# Antibody Fv mutations against a Cro/CI family regulator

The target is a Cro/CI family transcriptional regulator from Enterobacterales.

Target sequence: METLKRYMASLSPKQKRAFAESCGTTINYLRKVMSTGSVIGPEICVQIEIQSGGAVSRQSLNPENWQRIWPELKGTESTTENNEV

Starting Fv, with heavy (H:) and light (L:) chains each numbered sequentially: VH: EVQLQESGPSLVKPSQTLSLTCSVTGDTELVLNWSWIRKFPGNKLEYMGYINVIGRTKYHPSLKSRISITRDTSKNQYYLQLNSVTTEDTATYYCASLNMGVWGAGTTVTVSS VL: DIVLTQSPATLSVTPGDSVSLSCRASQSIDKGLHWYQQKSHESPRLLIKYASKRASGIPSRFSGSGSGTDFTLSINSVETEDFGMYFCQQAKNRTLTFGGGTKLEIK

Predicted structure:
Amino acid sequence: METLKRYMASLSPKQKRAFAESCGTTINYLRKVMSTGSVIGPEICVQIEIQSGGAVSRQSLNPENWQRIWPELKGTESTTENNEV
Amino acid sequence: EVQLQESGPSLVKPSQTLSLTCSVTGDTELVLNWSWIRKFPGNKLEYMGYINVIGRTKYHPSLKSRISITRDTSKNQYYLQLNSVTTEDTATYYCASLNMGVWGAGTTVTVSS
Amino acid sequence: DIVLTQSPATLSVTPGDSVSLSCRASQSIDKGLHWYQQKSHESPRLLIKYASKRASGIPSRFSGSGSGTDFTLSINSVETEDFGMYFCQQAKNRTLTFGGGTKLEIK
């Protein structure tokens, strides 16, 4: 959840709304889950990973259940960037 | 509203570097991801890669040894470099904002001697 | 890579017909599938996002369904402006892929 909060903090208010819409959700939903620590739905977790360019991994958004939801990712815990920075 | 437009050479010789520019106009703050996609003869689409608002990149594995996507945010311009081209790189190249579902008109690049 | 297989490759219809276009994924992508239309000499146009949600400004005759590996784009009562190419695109992982396309053409 902290990774999502950090990424969102890098965006302007207008960009935050655009990000939420690109993930198939709303800015209000993202603010609520960041505030309450509630579990984000699996499909939205995937989109947050894609739309953040991997800055926020789906595993980090669901640390308790990601292995059950995405068993294909077991043993990869990779957040490996493909940029050289 | 956001508009994207590709520019660059229409003809490149084999072994050279293909360099294209994507210029973004309109409400440019809304564009969070800048992608390059190409369409080969025969209508096959290939997602080449992207750069995002924080500078992270992701490249298609088949291209990762040859591709570079960069940006100049002060000019709202995004660049594709594809090294060591062959005739198989002949395609129509698009820039796109996938978070908005908006594509440029495309630019056709032919790789030929 | 996730492979998307579109069928049929070509679909010949008369305006007024209703049609269905298929996209099948090599592994489950949940609802992470988008549909695009591309007419001759035009940019691709987003039709459906997340398997079933129409993009802004898309006529209601277009609808999408499916989840997992099997997805369908339906066009109820094809109009002359609908002829062209249709592509599916997966958005389950960051290495995005497209289907091979279906050409919708006049019979």
């Amino acid at each position: 959840m902290e990774t999502l909060k950090r990424y969102m903090a890098s965006l302007s208010p207008k960009q935050k709304r655009a990000f939420a819409e690109s993930c198939g959700t709303t800015i209000n939903y993202l603010r609520k889950v960041m505030s309450t620590g509630s579990v984000i739905g699996p499909e939205i977790c995937v989109q947050i990973e894609i739309q953040s360019g991997g800055a926020v991994s789906r595993q980090s958004l669901n640390p308790e259940n990601w292995q059950r939801i995405w068993p294909e990712l077991k043993g990869t815990e990779s957040t490996t960037e493909n940029n050289e920075v | 509203e956001v508009q994207l437009q590709e520019s660059g050479p229409s003809l490149v010789k084999p072994s050279q570097t293909l360099s294209l520019t994507c210029s973004v106009t309109g409400d440019t703050e809304l564009v969070l991801n800048w992608s390059w996609i190409r369409k080969f003869p025969g209508n096959k689409l290939e997602y080449m890669g992207y750069i995002n608002v924080i500078g992270r990149t992701k490249y298609h594995p088949s291209l990762k040894s040859r591709i570079s996507i960069t940006r100049d945010t002060s000019k709202n311009q995004y660049y594709l470099q594809l090294n060591s081209v062959t005739t198989e790189d002949t395609a129509t190249y698009y820039c796109a904002s996938l978070n908005m579902g908006v594509w440029g008109a495309g630019t056709t690049v032919t790789v030929s001697s | 890579d996730i492979v998307l297989t579109q069928s049929p490759a070509t679909l010949s219809v008369t305006p007024g017909d209703s049609v269905s276009l298929s996209c099948r994924a090599s592994q489950s992508i949940d609802k992470g599938l988008h549909w695009y239309q591309q007419k001759s000499h035009e940019s691709p146009r987003l039709l459906i996002k997340y398997a079933s949600k129409r993009a802004s400004g898309i006529p209601s005759r277009f609808s999408g369904s499916g989840s997992g590996t099997d997805f369908t784009l339906s066009i109820n009562s094809v109009e002359t402006e609908d002829f062209g190419m249709y592509f599916c695109q997966q958005a389950k992982n960051r290495t995005l892929t497209f289907g091979g396309g279906t050409k919708l053409e006049i019979k």

All structures and binding outcomes here are computed by a model, and none is measured experimentally.

## CDR-H1 and the other loops around the site

Trial 1 introduces H:Glu29→Trp/H:Tyr59→His, and predicted affinity falls from that of the starting design, the initial running best. H:Glu29 hydrogen-bonds to target Ser12, lies against Lys14 and Gln15, and bonds to Gln15 through its backbone. Tryptophan keeps only the Lys14 contact, and the nearby H:Asp27–Lys14 salt bridge disappears. Position 59 hardly reaches the target with either side chain, so the disturbed polar patch is the likelier cause, though the mutations are not separated.

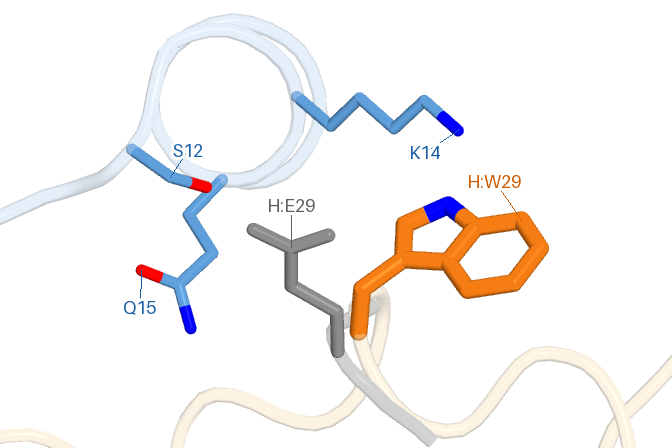
H:Glu29→Trp beside Ser12, Lys14 and Gln15, with the old side chain gray, the new one orange and target residues blue. Each close-up shows one of several predicted models, with close polar atoms joined by dashes; the discussion ignores those that don't recur across predictions.

With L:Asn93→His in trial 2, predicted affinity holds level. The asparagine only grazes target Ile50 and Arg58, and histidine makes no lasting contact. Neighboring L:Arg94 trades its packing on Ile50 and Gly54 for a hydrogen bond to Gln59 and a position near the like-charged Arg58.

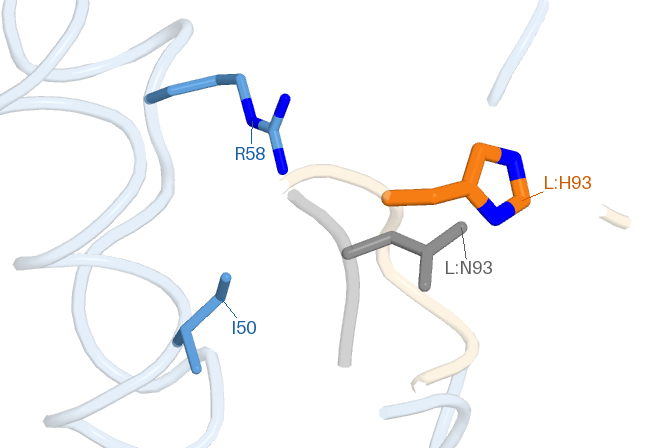
L:Asn93→His near target Ile50 and Arg58.

Trial 3 makes H:Glu29→Val, and predicted affinity falls. Valine retains the Lys14 contact and the backbone bond to Gln15, but its nonpolar side chain cannot hydrogen-bond to Ser12. H:Leu32 also leaves Ala18 and L:Arg94 leaves Ile50, so the cost may extend beyond the mutated site.

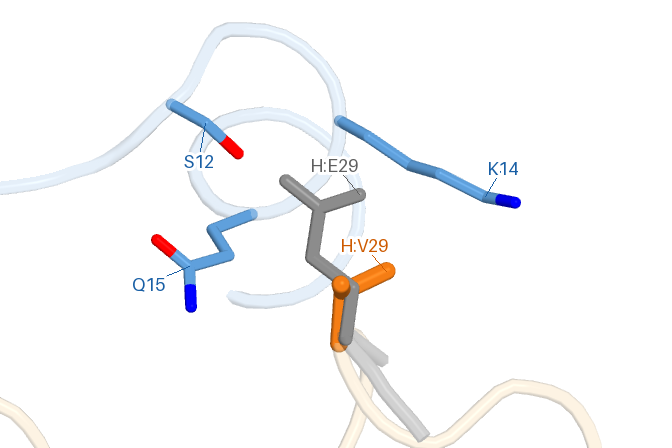
H:Glu29→Val with target Ser12, Lys14 and Gln15.

H:Arg56→Trp, in trial 4, leaves predicted affinity about the same. Arginine rests against target Ala55 and Glu81, whereas the indole covers Gly54 and Ala55. H:Asn52 gains a hydrogen bond to the Gly53 backbone while packing on Ala18 and Gly24 is lost, and these shifts may offset one another.

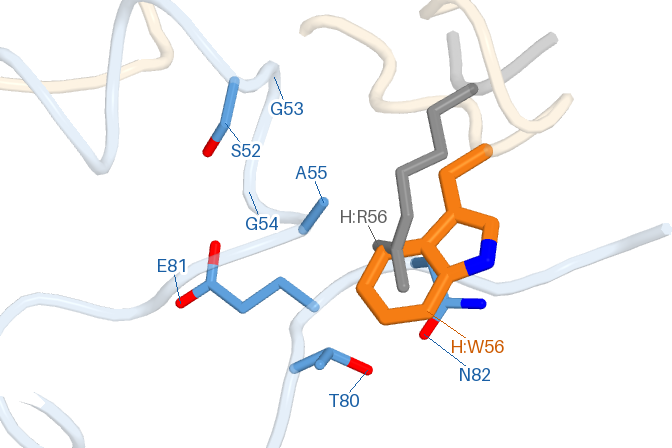
H:Arg56→Trp near target Ser52 to Ala55 and Thr80 to Asn82.

Trial 5 tests H:Leu30→Phe, and predicted affinity drops. Both side chains lie against target Lys14, but with the larger ring H:Glu29 loses its Ser12 bond and Gln15 packing and replaces H:Asp27 as the salt-bridge partner of Lys14. The extra bulk appears to disturb the neighbors without reaching new surface.

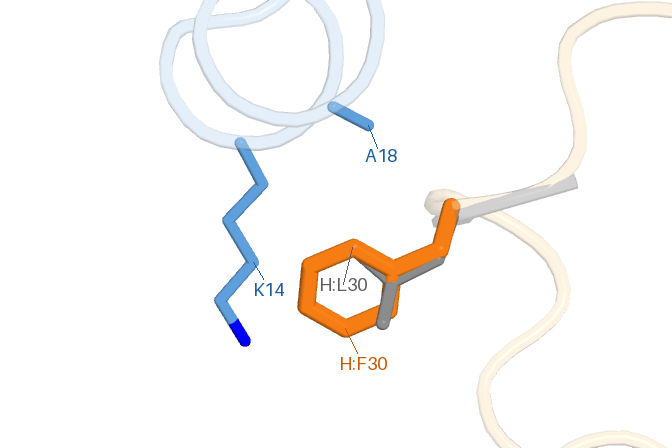
H:Leu30→Phe beside target Lys14 and Ala18.

In trial 6, H:Glu29→Ser brings no appreciable change in predicted affinity. Of the glutamate's contacts, serine keeps only the backbone bond to Gln15, so the Ser12 bond is evidently dispensable. A new hydrogen bond from H:Tyr50 to the target Ile50 backbone may compensate.

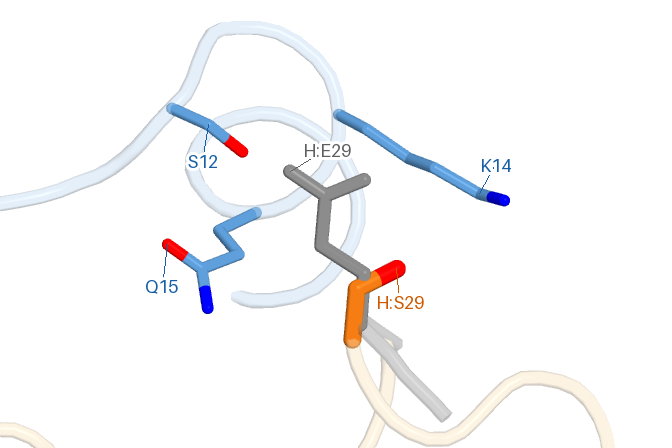
H:Glu29→Ser with target Ser12, Lys14 and Gln15.

Trial 7 makes H:Asp27→Ser, and predicted affinity falls. The neutral serine cannot replace the salt bridge to Lys14 and has no stable target contact. H:Glu29 also loses its Ser12 bond and Gln15 packing, suggesting that the aspartate both pairs with the lysine and helps position the loop.

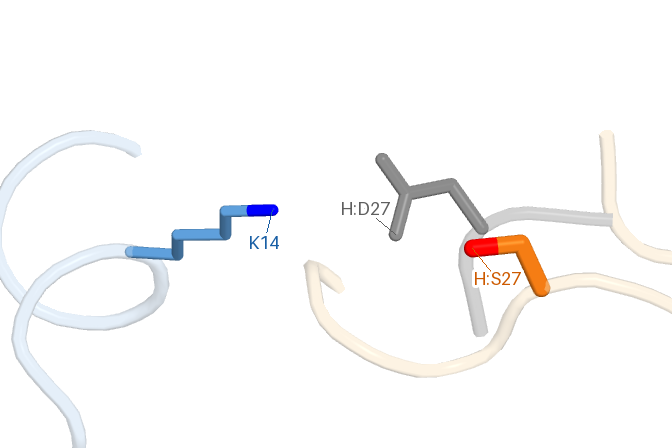
H:Asp27→Ser near target Lys14.

Trial 8 combines H:Leu32→Phe/L:Tyr50→Gln, and predicted affinity falls sharply. In the running best, H:Leu32 fits against Gln15, Ala18 and Phe19 of a target helix, while L:Tyr50 bonds to the Ser22 backbone and rests on Gly24 and Gln47. The mutant cannot be placed on the target with confidence, so its contacts are unknown. Crowding by phenylalanine, loss of the tyrosine ring, or both could be responsible.

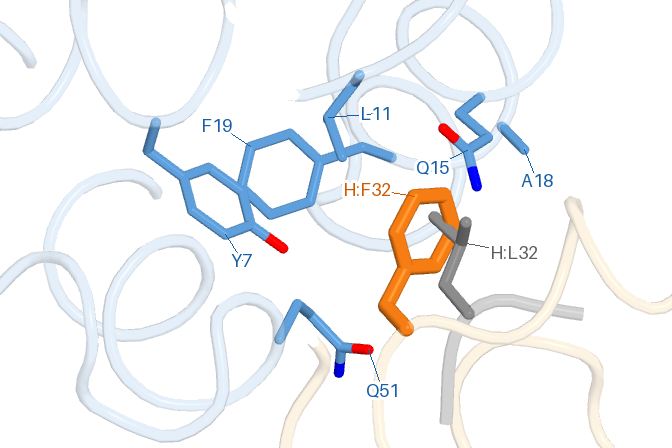
H:Leu32→Phe with target Tyr7, Leu11, Gln15, Ala18, Phe19 and Gln51.

With H:Asp27→Leu/H:Glu29→Asp in trial 9, predicted affinity is lower. H:Leu27 has no lasting contact with the target. H:Asp29 takes over the Lys14 salt bridge and keeps the backbone bond to Gln15, but loses the Ser12 bond. As in trial 5, a bridge from position 29 does not seem to substitute for one from position 27.

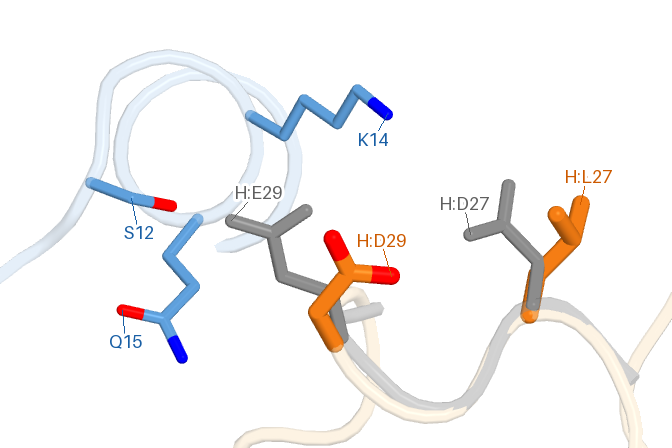
H:Asp27→Leu/H:Glu29→Asp beside target Ser12, Lys14 and Gln15.

Trial 10 introduces H:Glu29→Asn, and predicted affinity falls. Asparagine merely brushes Gln15, giving up even the backbone bond that serine preserves. That loss may matter here, but valine keeps the bond and also fares worse, so no single contact explains the results at position 29.

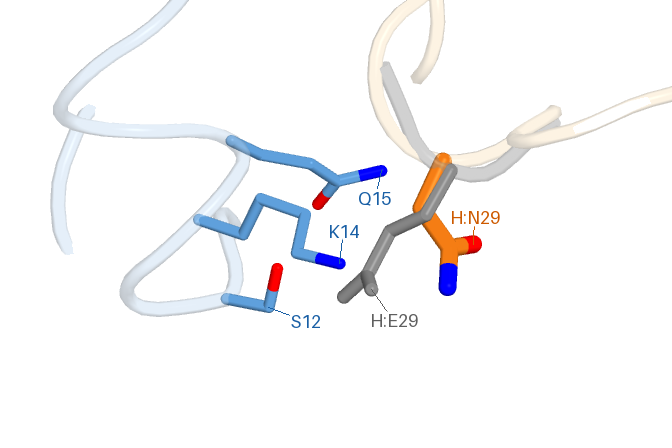
H:Glu29→Asn with target Ser12, Lys14 and Gln15.

## CDR-H2 with CDR-H3 and CDR-L3

H:Val53→Gly/H:Asn99→Pro, in trial 11, lowers predicted affinity. Glycine removes the valine's faint contact with target Tyr7, Leu11 and Gln15, while proline sits as loosely near Ser22 and Gln51 as asparagine does. The H:Asn52 bond to the Ser52 backbone is lost, as is packing on Tyr7 and Ala18. Either mutation could reshape its loop, since glycine frees the backbone and proline restricts it.

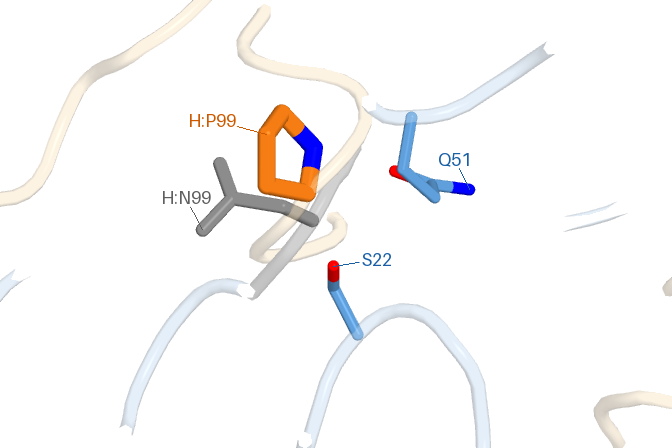
H:Asn99→Pro near target Ser22 and Gln51.

Trial 12 makes H:Lys58→Val, and predicted affinity rises sharply. The long, charged lysine has only a marginal contact with target Asn82, whereas valine packs against Gly53. H:Tyr50 also gains a hydrogen bond to the Ile50 backbone. Glycine leaves its backbone exposed, and a compact nonpolar side chain probably suits that close approach. This design becomes the running best.

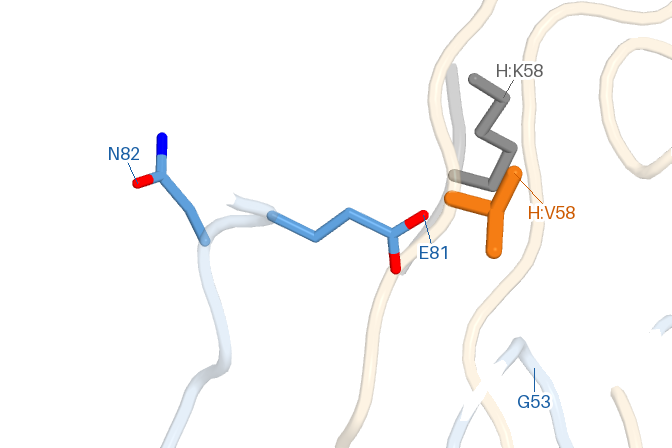
H:Lys58→Val with target Gly53, Glu81 and Asn82.

Trial 13 adds H:Arg56→Lys/L:Arg94→Leu, and predicted affinity rises. In the running best, H:Arg56 bonds to the Gly53 backbone, lies on Gly54 and Ala55, and forms a salt bridge with Glu81. Lysine drops those polar links and runs along Gly53, Gly54 and Ala55. L:Leu94 keeps the arginine's packing on Glu49, Ile50 and Gly54 without its salt bridge to Glu49. Fit against this surface may count for more than exposed charge pairs, although neither mutation is tested alone. Both carry forward into the new running best.

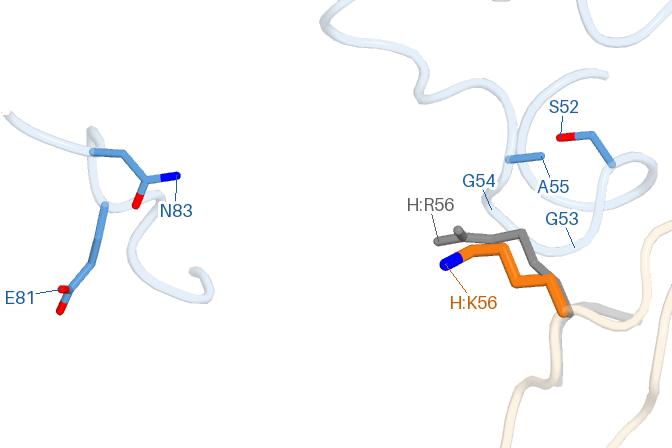
H:Arg56→Lys beside target Ser52 to Ala55, Glu81 and Asn83.

With H:Val53→Pro/H:Ile54→Val in trial 14, predicted affinity falls. H:Val53 now packs on target Tyr7 and Leu11, and proline keeps only Leu11. At position 54, slight contact with Tyr7, Ser10 and Ala55 shrinks to Ser10 alone. Both mutations withdraw nonpolar surface from Tyr7, a plausible cost that new packing of H:Leu98 on Gln51 does not offset.

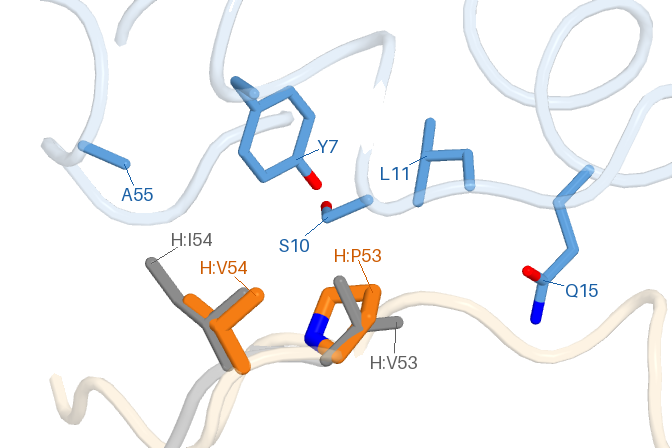
H:Val53→Pro/H:Ile54→Val with target Tyr7, Ser10, Leu11, Gln15 and Ala55.

## CDR-L3 and CDR-L1

Trial 15 introduces L:Lys92→Tyr, and predicted affinity stays about level. Both residues pack on target Val46 and bond to Arg58 through the backbone. Tyrosine adds a hydrogen bond to Glu72, but L:Tyr50 loses contact with Cys23 and Gly24, perhaps cancelling the benefit.

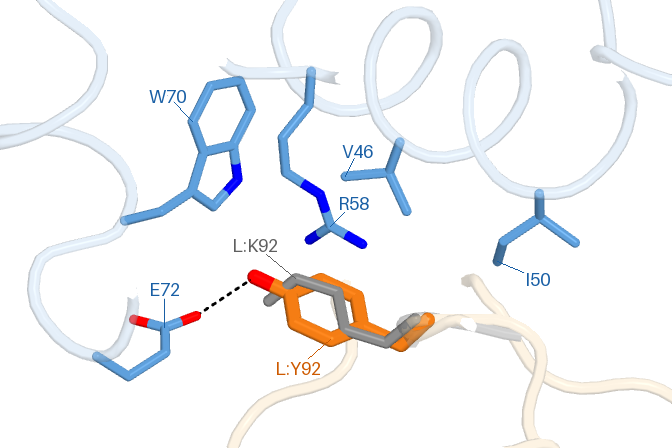
L:Lys92→Tyr with target Val46, Ile50, Arg58, Trp70 and Glu72.

L:Lys31→Arg, in trial 16, has little effect on predicted affinity. Lysine scarcely reaches target Glu43, while arginine forms a salt bridge with it. A charge pair at the rim may gain little over the interactions both partners already have with water.

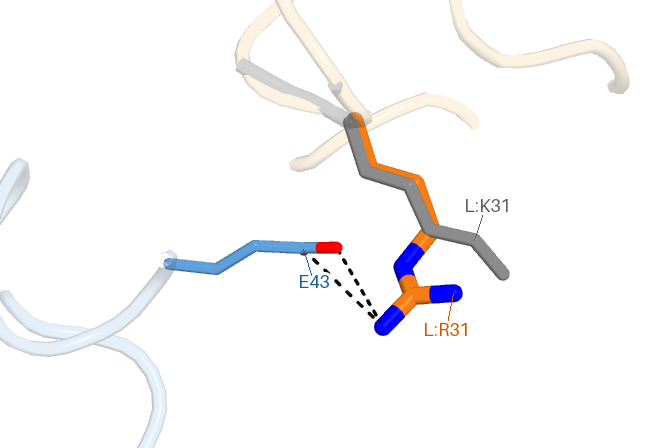
L:Lys31→Arg near target Glu43.

Trial 17 combines L:Lys92→Tyr/L:Leu94→Arg, and predicted affinity is essentially unchanged. L:Tyr92 again adds its bond to Glu72, and L:Arg94 restores the Glu49 salt bridge while packing much as leucine does. Because the tyrosine alone makes little difference, position 94 appears to accept either residue. This points indirectly to H:Lys56 as the main source of the gain in trial 13.

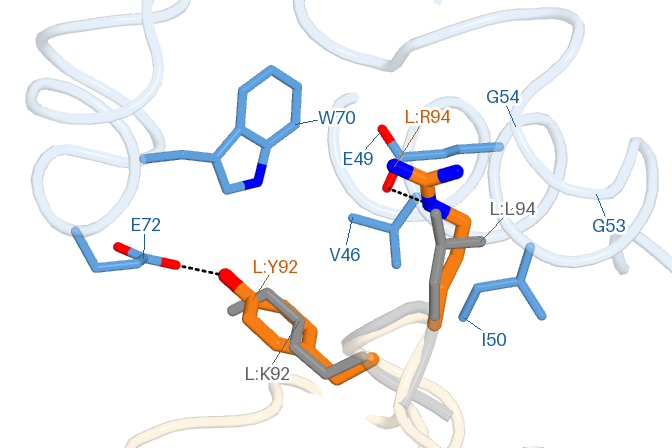
L:Lys92→Tyr/L:Leu94→Arg with target Val46, Glu49, Ile50, Gly53, Gly54, Trp70 and Glu72.

## The interface as a whole

The best design overall is that of trial 13, carrying H:Arg56→Lys/H:Lys58→Val/L:Arg94→Leu. Its predicted affinity is far above that of the starting design, and its interface is modelled with confidence.

Final sequence: VH: EVQLQESGPSLVKPSQTLSLTCSVTGDTELVLNWSWIRKFPGNKLEYMGYINVIGKTVYHPSLKSRISITRDTSKNQYYLQLNSVTTEDTATYYCASLNMGVWGAGTTVTVSS VL: DIVLTQSPATLSVTPGDSVSLSCRASQSIDKGLHWYQQKSHESPRLLIKYASKRASGIPSRFSGSGSGTDFTLSINSVETEDFGMYFCQQAKNLTLTFGGGTKLEIK

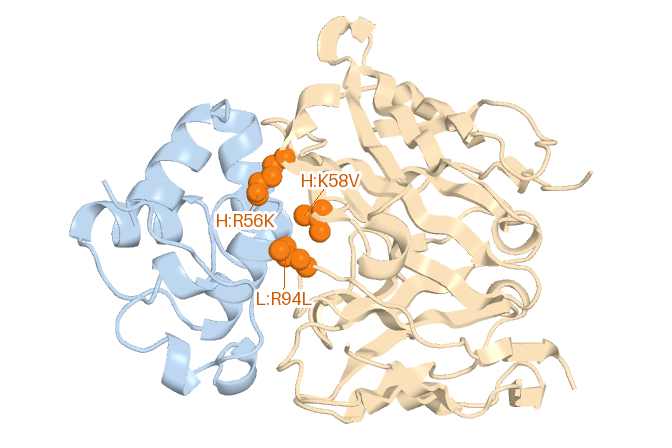
The final complex, with the target pale blue, the binder pale orange and side chains that differ from the start as orange spheres.

The predictions favor close packing along the target's Ile50 to Ala55 stretch. The clearest preference is for compact, nonpolar valine over lysine at H:58, against Gly53. Beside it, H:Lys56 lies along the loop, H:Tyr50 and H:Asn52 hydrogen-bond to the target backbone, and either leucine or arginine at L:94 covers Ile50.

At Lys14, the predictions favor aspartate at H:27, leucine over phenylalanine at H:30, and glutamate or serine at H:29. They also support keeping aliphatic H:Val53 and H:Ile54 near Tyr7, H:Leu32 against Ala18 and Phe19, and aromatic L:Tyr50 near Ser22 and Gln47, although these positions are changed only in paired mutations.

The changes to avoid are removing the acid at H:27, adding bulk to CDR-H1, and probably placing glycine or proline at H:53. Extra polar contacts with Glu43, Glu49 or Glu72 bring no evident gain in predicted affinity.